The target is a DUF1871 domain-containing protein from Bacteroidota, possibly just one domain of it: MTFSEKKIYDAIDLILWEDWDPIGINDNENIRDEYQGYTPLIFRLKMQGADEVKISKYLFELAWENMGMTSDMEHCRFVAHKIFEI

The starting binder was this nanobody: QVQLQESGGGLVQPGGSLRLSCAASGFALDDYVVSWVRQAPEKGLEWVSTILDFPPRGYYKDSVKGRFTVSRDNAKNTLYLQMNSLKPEDAAQYYCARPNGFNPRTQEPIVDLRGQGTQVTVSS

Here is the predicted structure of the unmutated complex.
């Protein structure tokens, strides 16, 4: 992983914690790692050149499948825009 | 303009089969999560089935598992629900819907777009 790629990876990691947070736990630093299993998946999608629509759908599906929760699709689009613009 | 149009409903006997279709226009089905939901008289919307892409598979309400199959044809921009072994409790107005979210306790869909629906009636 190049230095530039690591910067993108770390930015995605932070966005998932601070902005995505589909189960509303980012006020508890003791579980900071809760979403870090998803970071490599979103990073790969970003590096493949996915657009905002594809990223937002992926975020919505991850929450659906893995956490028994739904996030607002409009929220997923907001998060996807931040990821797209890195 | 974005639109969903359901079809394929009808009257069947218990144990019968129907295949529902949901044609989308104005947007690509594979850009959104689109689900089958249903509503019986004087009841709220009930989630039935969703097809996902990451990973590719269908998800089903427990009471329809093994009887219903969801599928999508991206070339025709159409979602399908194959319903086998139909029961009286399956009678409802069926919609395809773009959920904006789900109630985490009840799994009731919160939808931003649905069609006018198609009626499924199962004779007793």
């Amino acid at each position: 992983m190049t230095f530039s790629e690591k910067k993108i990876y770390d930015a995605i990691d932070l966005i998932l914690w601070e902005d995505w947070d589909p189960i509303g736990i980012n006020d508890n630093e003791n579980i900071r790692d809760e979403y870090q299993g998803y970071t490599p998946l979103i990073f790969r999608l970003k590096m493949q050149g996915a657009d905002e629509v594809k990223i937002s759908k992926y975020l919505f599906e991850l929450a659906w499948e893995n956490m028994g929760m739904t996030s607002d699709m409009e929220h997923c689009r907001f998060v996807a825009h931040k990821i797209f613009e890195i | 303009q974005v639109q969903l149009q359901e079809s394929g409903g009808g009257l069947v006997q218990p144990g019968g089969s129907l295949r529902l279709s949901c044609a989308a226009s104005g947007f690509a089905l594979d850009d959104y999560v689109v689900s089958w939901v249903r509503q019986a008289p004087e009841k709220g919307l009930e989630w039935v089935s969703t097809i996902l892409d990451f990973p590719p598979r269908g998800y089903y309400k427990d009471s329809v598992k093994g009887r219903f199959t969801v599928s999508r044809d991206n070339a025709k921009n159409t979602l399908y629900l194959q319903m086998n072994s139909l029961k009286p409790e399956d009678a409802a107005q069926y919609y395809c819907a773009r959920p904006n979210g789900f109630n985490p306790r009840t799994q009731e869909p919160i939808v931003d777009l649905r069609g006018q629906g198609t009626q499924v009636t199962v004779s007793s």

The site was mostly helical, running from target Val53 to Glu65 and on through a loop to Met73. The binder's CDR1 lay by target Val53 and Lys57, its CDR2 faced target Lys57, Glu61 and Glu65, and binder Trp47, Thr50, Leu52 and Phe102 gathered around target Trp64. Numbering is sequential along each chain and follows no antibody scheme.

All structures and outcomes here were computed rather than measured. Each round edited the working design, meaning the best one so far.

Round 1 tried Tyr32Asp/Phe102Leu. In CDR1, Tyr32 had grazed target Lys57 and Arg77, while Phe102 in CDR3 had rested on target Trp64. The pair likely made a much looser binder, by prediction, and was dropped. No reliable complex emerged, perhaps because leucine could not replace an aromatic ring against the tryptophan.

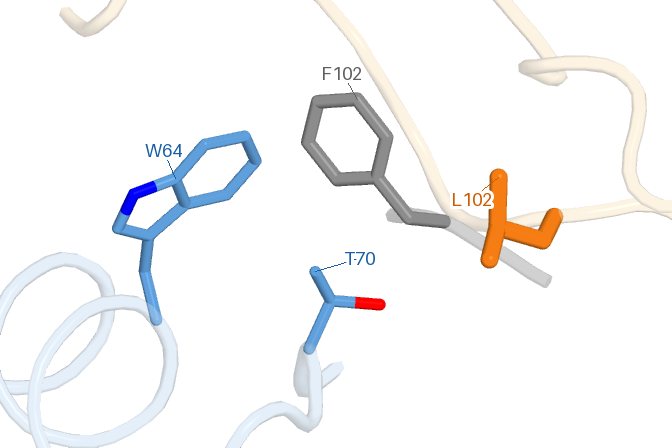
Phe102Leu, overlaid on the earlier pose by target Trp64 and Thr70, with the old side chain gray, the new one orange and target residues blue. Dashes in these pictures mark polar contacts in a single prediction; the text follows the consensus of the predictions, so the two can differ.

Round 2 tried Val33Tyr/Pro104Trp. The valine had sat against target Phe60 and Glu61, and the proline had brushed target Met69. The edits appeared highly detrimental to predicted binding and were set aside. The binder could not be placed with confidence, and two much larger side chains may have overcrowded the interface.

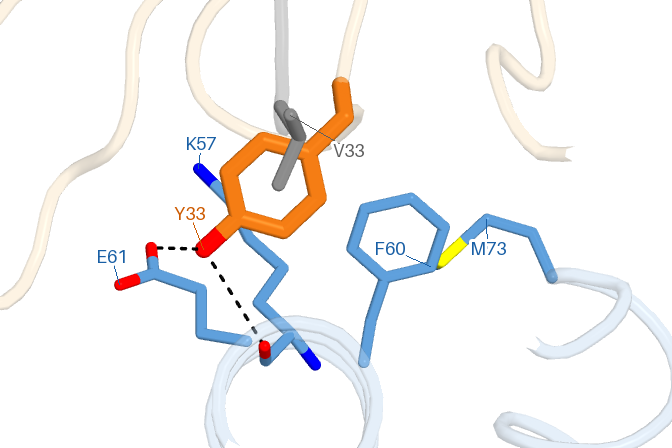
Val33Tyr with target Lys57, Phe60, Glu61 and Met73.

Round 3, Pro55Asn/Pro104Phe, replaced one proline lying on target Glu65 and another skimming target Met69. In the computation, this appeared to compromise binding badly, so the start remained the working design. The variant's placement was uncertain. Proline restricts the backbone, so either loop may have lost a useful shape.

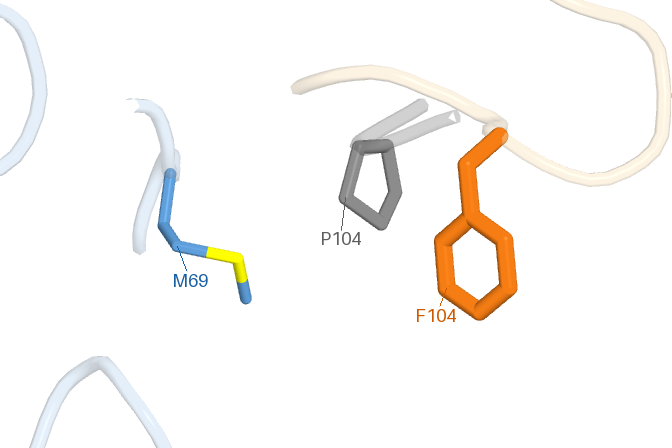
Pro104Phe, overlaid on the earlier pose by target Met69.

Round 4 tried Phe54Val/Gly101Arg. The phenylalanine had lain across target Lys57, Tyr58 and Glu61, while the glycine had only grazed target Phe60 and Ser71. What this variant did to predicted binding was improve it greatly, and it became the working design.

The valine nestled against target Leu41 and Tyr58 and kept a backbone hydrogen bond to target Glu61. The arginine leaned on target Thr70 and formed a salt bridge with target Asp72. Binder Asp30 also gained a backbone hydrogen bond to target Lys54, and binder Tyr32 settled on target Val53. The new charge pair may have anchored CDR3 while the smaller valine let CDR1 seat better, but neither edit was tested alone.

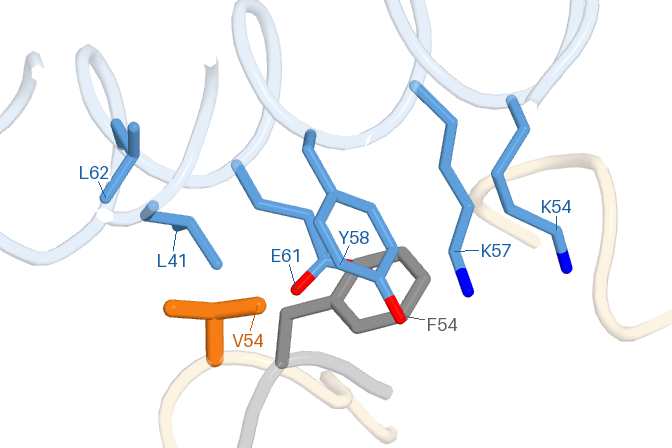
Phe54Val with target Leu41, Lys54, Lys57, Tyr58 and Glu61.

Round 5, Tyr32Arg/Arg101Ser, changed the tyrosine on target Val53 and the arginine at target Thr70 and Asp72. It was predicted to make a far looser binder and was discarded. There was no dependable structure, but serine cannot form a salt bridge, and the target's nearby lysines may have repelled the new arginine.

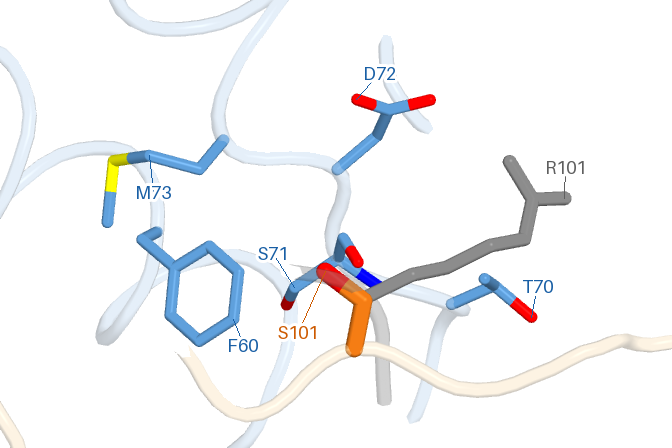
Arg101Ser, overlaid on the earlier pose by target Thr70, Ser71 and Asp72.

Round 6 tried Asn103Gly/Asp112Gln. The asparagine had lightly touched target Thr70, and the aspartate had paired with target Arg77. The edits appeared very harmful to modelled binding and were not kept. No convincing complex formed, possibly because glutamine gave up the charge pair and glycine slackened CDR3.

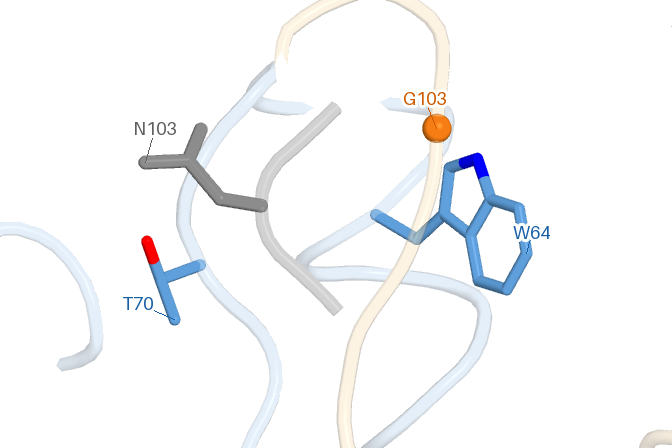
Asn103Gly, overlaid on the earlier pose by target Trp64 and Thr70.

Round 7 brought Asp31Leu/Pro55Leu. The aspartate had touched target Val53 and made a salt bridge with target Lys54, and the proline had lain on target Glu65. By the prediction, the pair severely compromised binding, and it was dropped. The binding geometry was unresolved, but leucines plausibly made poor partners for these charged residues.

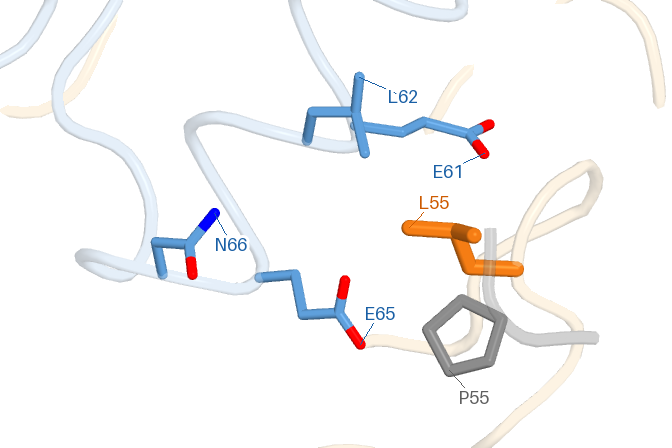
Pro55Leu with target Glu61, Leu62, Glu65 and Asn66.

Round 8, Pro55Ala/Phe102Glu, edited residues resting on target Glu65 and Trp64, respectively. Its effect on predicted binding was to reduce it sharply, and the working design stood. No trustworthy arrangement was found. Burying a carboxylate beside the tryptophan would probably be costly, though losing the proline may also have mattered.

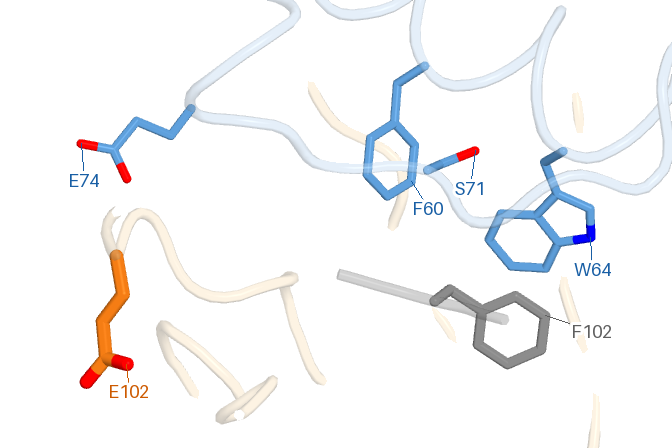
Phe102Glu, overlaid on the earlier pose by target Phe60, Trp64, Ser71 and Glu74.

Round 9 tried Asp30Trp/Val54Trp. The aspartate had made backbone hydrogen bonds to target Lys54 and Lys57, and the valine had sat against target Leu41 and Tyr58. The result was expected to be a much looser binder and was set aside.

Binder Trp54 spread over target Lys54, Lys57, Tyr58 and Glu61, but binder Trp30 kept only the bond to target Lys57. Binder Asp31 lost its salt bridge, and binder Tyr32 came off target Val53. The added bulk seems to have displaced CDR1, a reminder that one residue can gain contacts at its neighbors' expense.

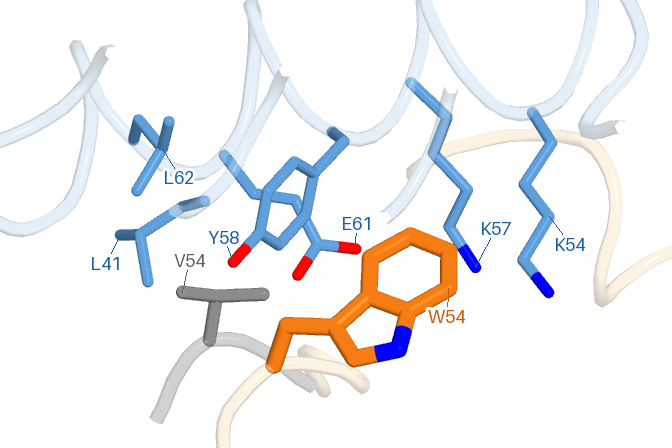
Val54Trp with target Leu41, Lys54, Lys57, Tyr58 and Glu61.

Round 10 tried Tyr59Arg/Pro104Gln. The tyrosine had pressed on target Glu65 and hydrogen-bonded to it, and the proline by now lay against target Trp64, Gly68 and Met69. The edits appeared detrimental to predicted binding and were not kept. The arginine made a salt bridge with target Glu65, while the glutamine rested only on target Gly68. The charge pair apparently did not repay the lost packing.

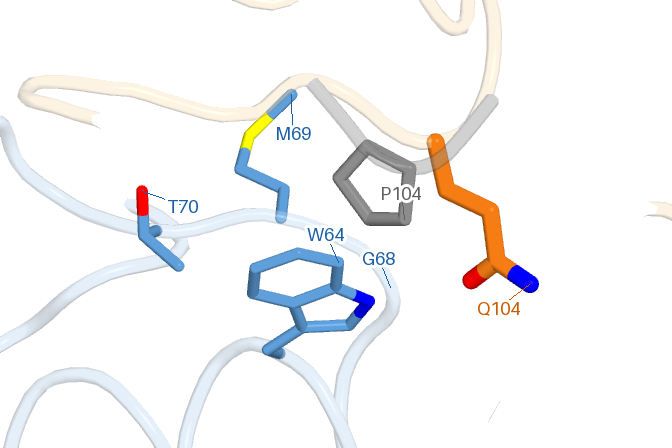
Pro104Gln with target Trp64, Gly68, Met69 and Thr70.

Round 11 brought Asp53Ser/Arg105Gln. The aspartate had paired with target Lys57 and made a backbone hydrogen bond to target Glu61, despite their like charges. The arginine had no consistent partner. In the computation, the edits appeared to compromise binding heavily, and they were dropped. The binder found no clear placement, hinting that the salt bridge was worth more than the nearby repulsion cost.

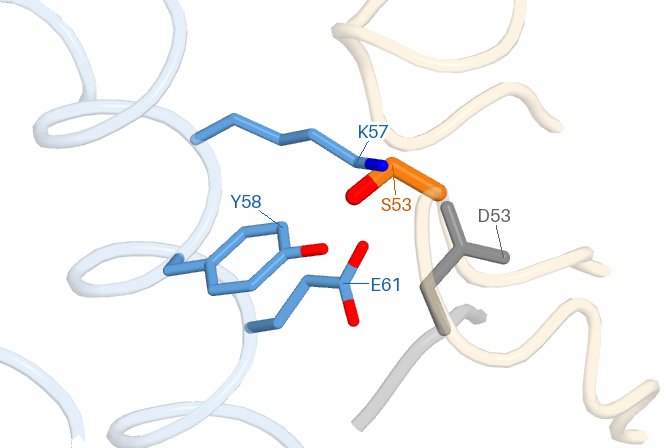
Asp53Ser, overlaid on the earlier pose by target Lys57, Tyr58 and Glu61.

Round 12, Asp31Pro/Arg101Gly, changed the partners of target Lys54 and Asp72. What it did to modelled binding was reduce it greatly, and it was discarded. No reliable complex was obtained, and neither new residue could form a salt bridge. Since the start had docked with glycine at binder position 101, the proline may well have contributed.

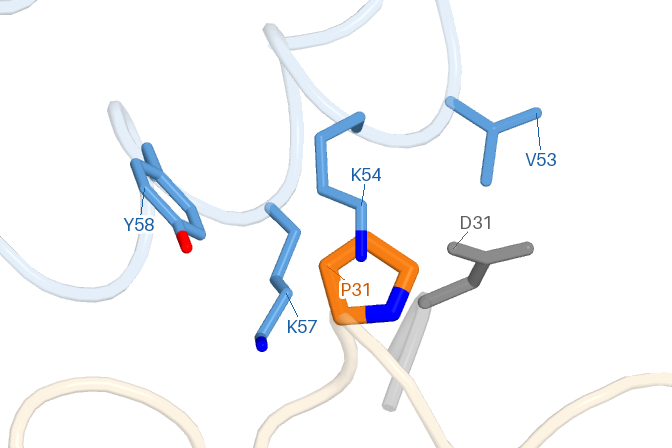
Asp31Pro, overlaid on the earlier pose by target Val53, Lys54, Lys57 and Tyr58.

Round 13 tried Asp30Arg/Tyr32Phe. The aspartate had its backbone bonds to target Lys54 and Lys57, and the tyrosine lay on target Val53. The pair was predicted to make a far looser binder and was left behind. Its contacts could not be read with confidence. A positive charge near two lysines is one suspect, and the missing hydroxyl is another.

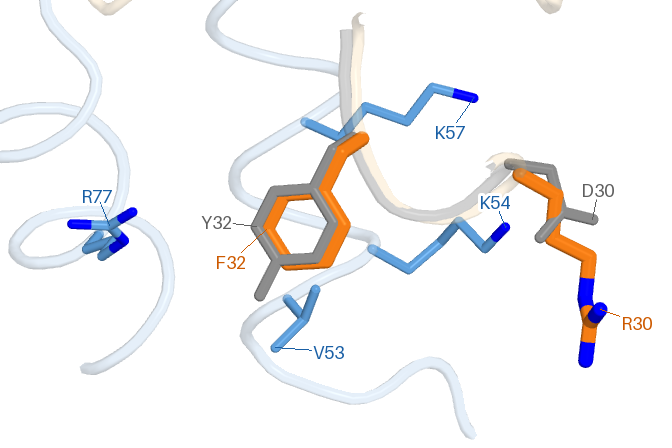
Asp30Arg/Tyr32Phe, overlaid on the earlier pose by target Val53, Lys54, Lys57 and Arg77.

Round 14 tried Pro99Leu/Asn103Asp. The proline had rested on target Phe60, and the asparagine had brushed target Thr70. The edits appeared beneficial to predicted binding, and both joined the working design.

The leucine packed against target Trp64, and the aspartate settled on target Thr70 with a hydrogen bond, although binder Val33 lost touch with target Glu61. Leucine offers a nonpolar surface to the tryptophan, and a carboxylate is a good hydrogen bond acceptor, so either edit or both could explain the gain.

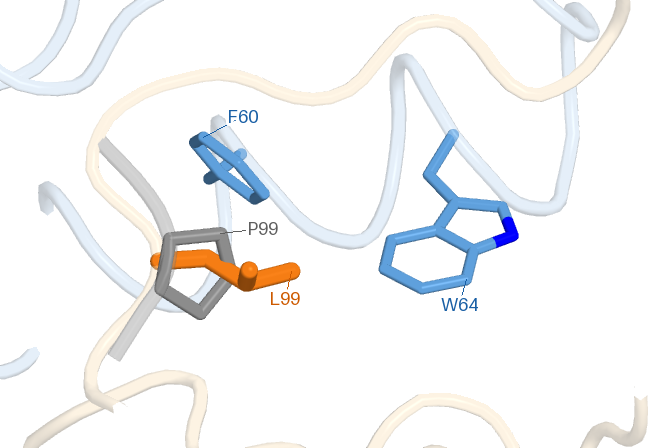
Pro99Leu with target Phe60 and Trp64.

Round 15, Asp53Lys/Val54Arg, changed the aspartate paired with target Lys57 and the valine on target Tyr58, both backbone-bonded to target Glu61. By the prediction, it badly compromised binding, and it was dropped. No dependable structure emerged. Two long, positive side chains probably sat poorly beside the target's lysines.

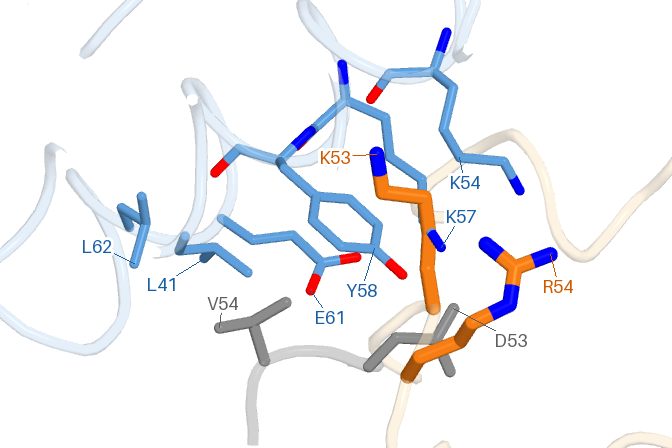
Asp53Lys/Val54Arg, overlaid on the earlier pose by target Lys54, Lys57, Tyr58 and Glu61.

Round 16, Tyr32Asn/Phe102Val, replaced the rings lying on target Val53 and Trp64. Its effect on computed binding was to reduce it steeply, and the working design stood. The asparagine only skimmed target Lys57, while the valine touched target Trp64 and Met69 and bonded backbone to backbone with target Ser71. Binder Asp30 and Asp31 lost their bonds to target Lys54, and binder Arg101 came off target Thr70, suggesting that the rings had helped position their loops.

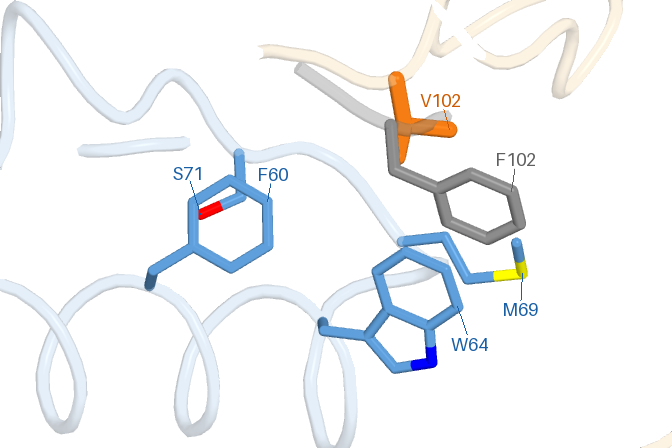
Phe102Val with target Phe60, Trp64, Met69 and Ser71.

Round 17, Leu99Lys/Phe102Met, edited two residues that both pressed on target Trp64. It was expected to make a much looser binder and was not kept. The binder's position was left uncertain, perhaps because a charge had entered a largely nonpolar cluster just as a ring left it.

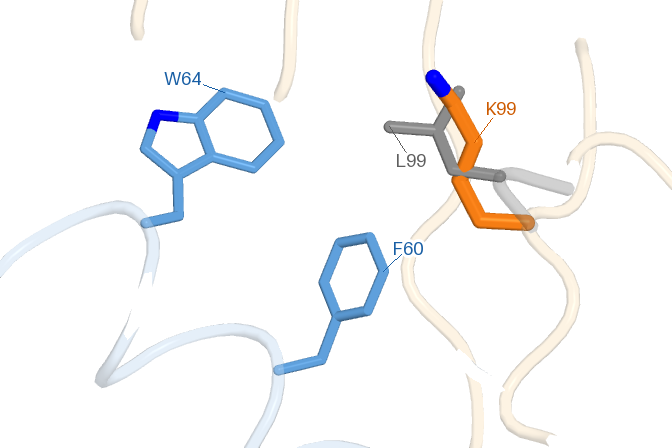
Leu99Lys, overlaid on the earlier pose by target Phe60 and Trp64.

Round 18, Tyr32Trp/Phe102Thr, again changed the rings on target Val53 and Trp64. It appeared strongly detrimental to predicted binding and was set aside. The new tryptophan lay on target Arg77, and the threonine just grazed target Thr70. Binder Arg101 lost its salt bridge and binder Asp103 its hold on target Thr70, so CDR3 may have shifted without its aromatic anchor.

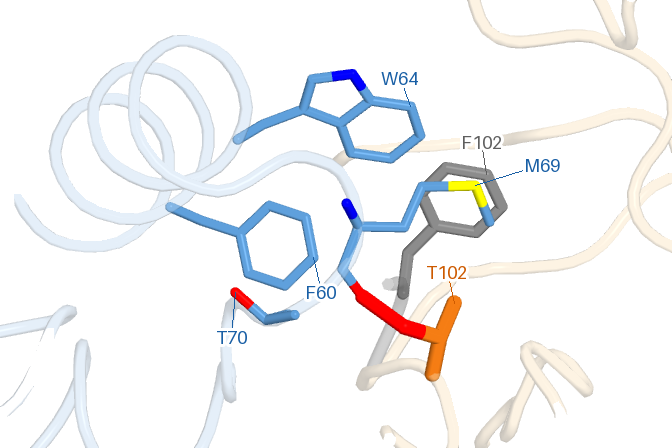
Phe102Thr with target Phe60, Trp64, Met69 and Thr70.

The best design overall carried Phe54Val/Pro99Leu/Gly101Arg/Asn103Asp. It ranked far above the start and had a confidently predicted interface.

Its sequence was: QVQLQESGGGLVQPGGSLRLSCAASGFALDDYVVSWVRQAPEKGLEWVSTILDVPPRGYYKDSVKGRFTVSRDNAKNTLYLQMNSLKPEDAAQYYCARLNRFDPRTQEPIVDLRGQGTQVTVSS

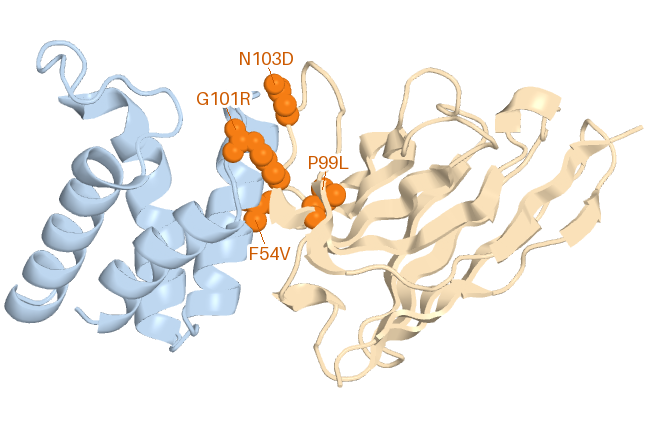
The whole final complex, with the target pale blue, the binder pale orange and side chains that differ from the start as orange spheres.

Because the edits came in pairs, what this target wants at any one position is an inference. The predictions favor close, largely nonpolar packing around target Trp64, supplied by binder Trp47, Thr50, Leu52, Leu99, Phe102 and Pro104. Every variant that replaced binder Phe102 fared far worse, as did every one that replaced binder Tyr32.

Around that core, they favor matched charges: binder Asp31 and Asp53 against target Lys54 and Lys57, and binder Arg57 and Arg101 against target Glu65 and Asp72. Hydrogen bonds complete the fit, linking binder Tyr59 to target Glu65 and binder Asp103 to target Thr70, with backbone bonds at binder Asp30, Val54 and Asn100. Compact nonpolar side chains seem to suit binder positions 33 and 54.

On the binder, the predictions argue against bulk at those two positions, positive charge facing the target's lysines, charged or small polar residues at 99 and 102, and giving up the prolines at 55 and 104.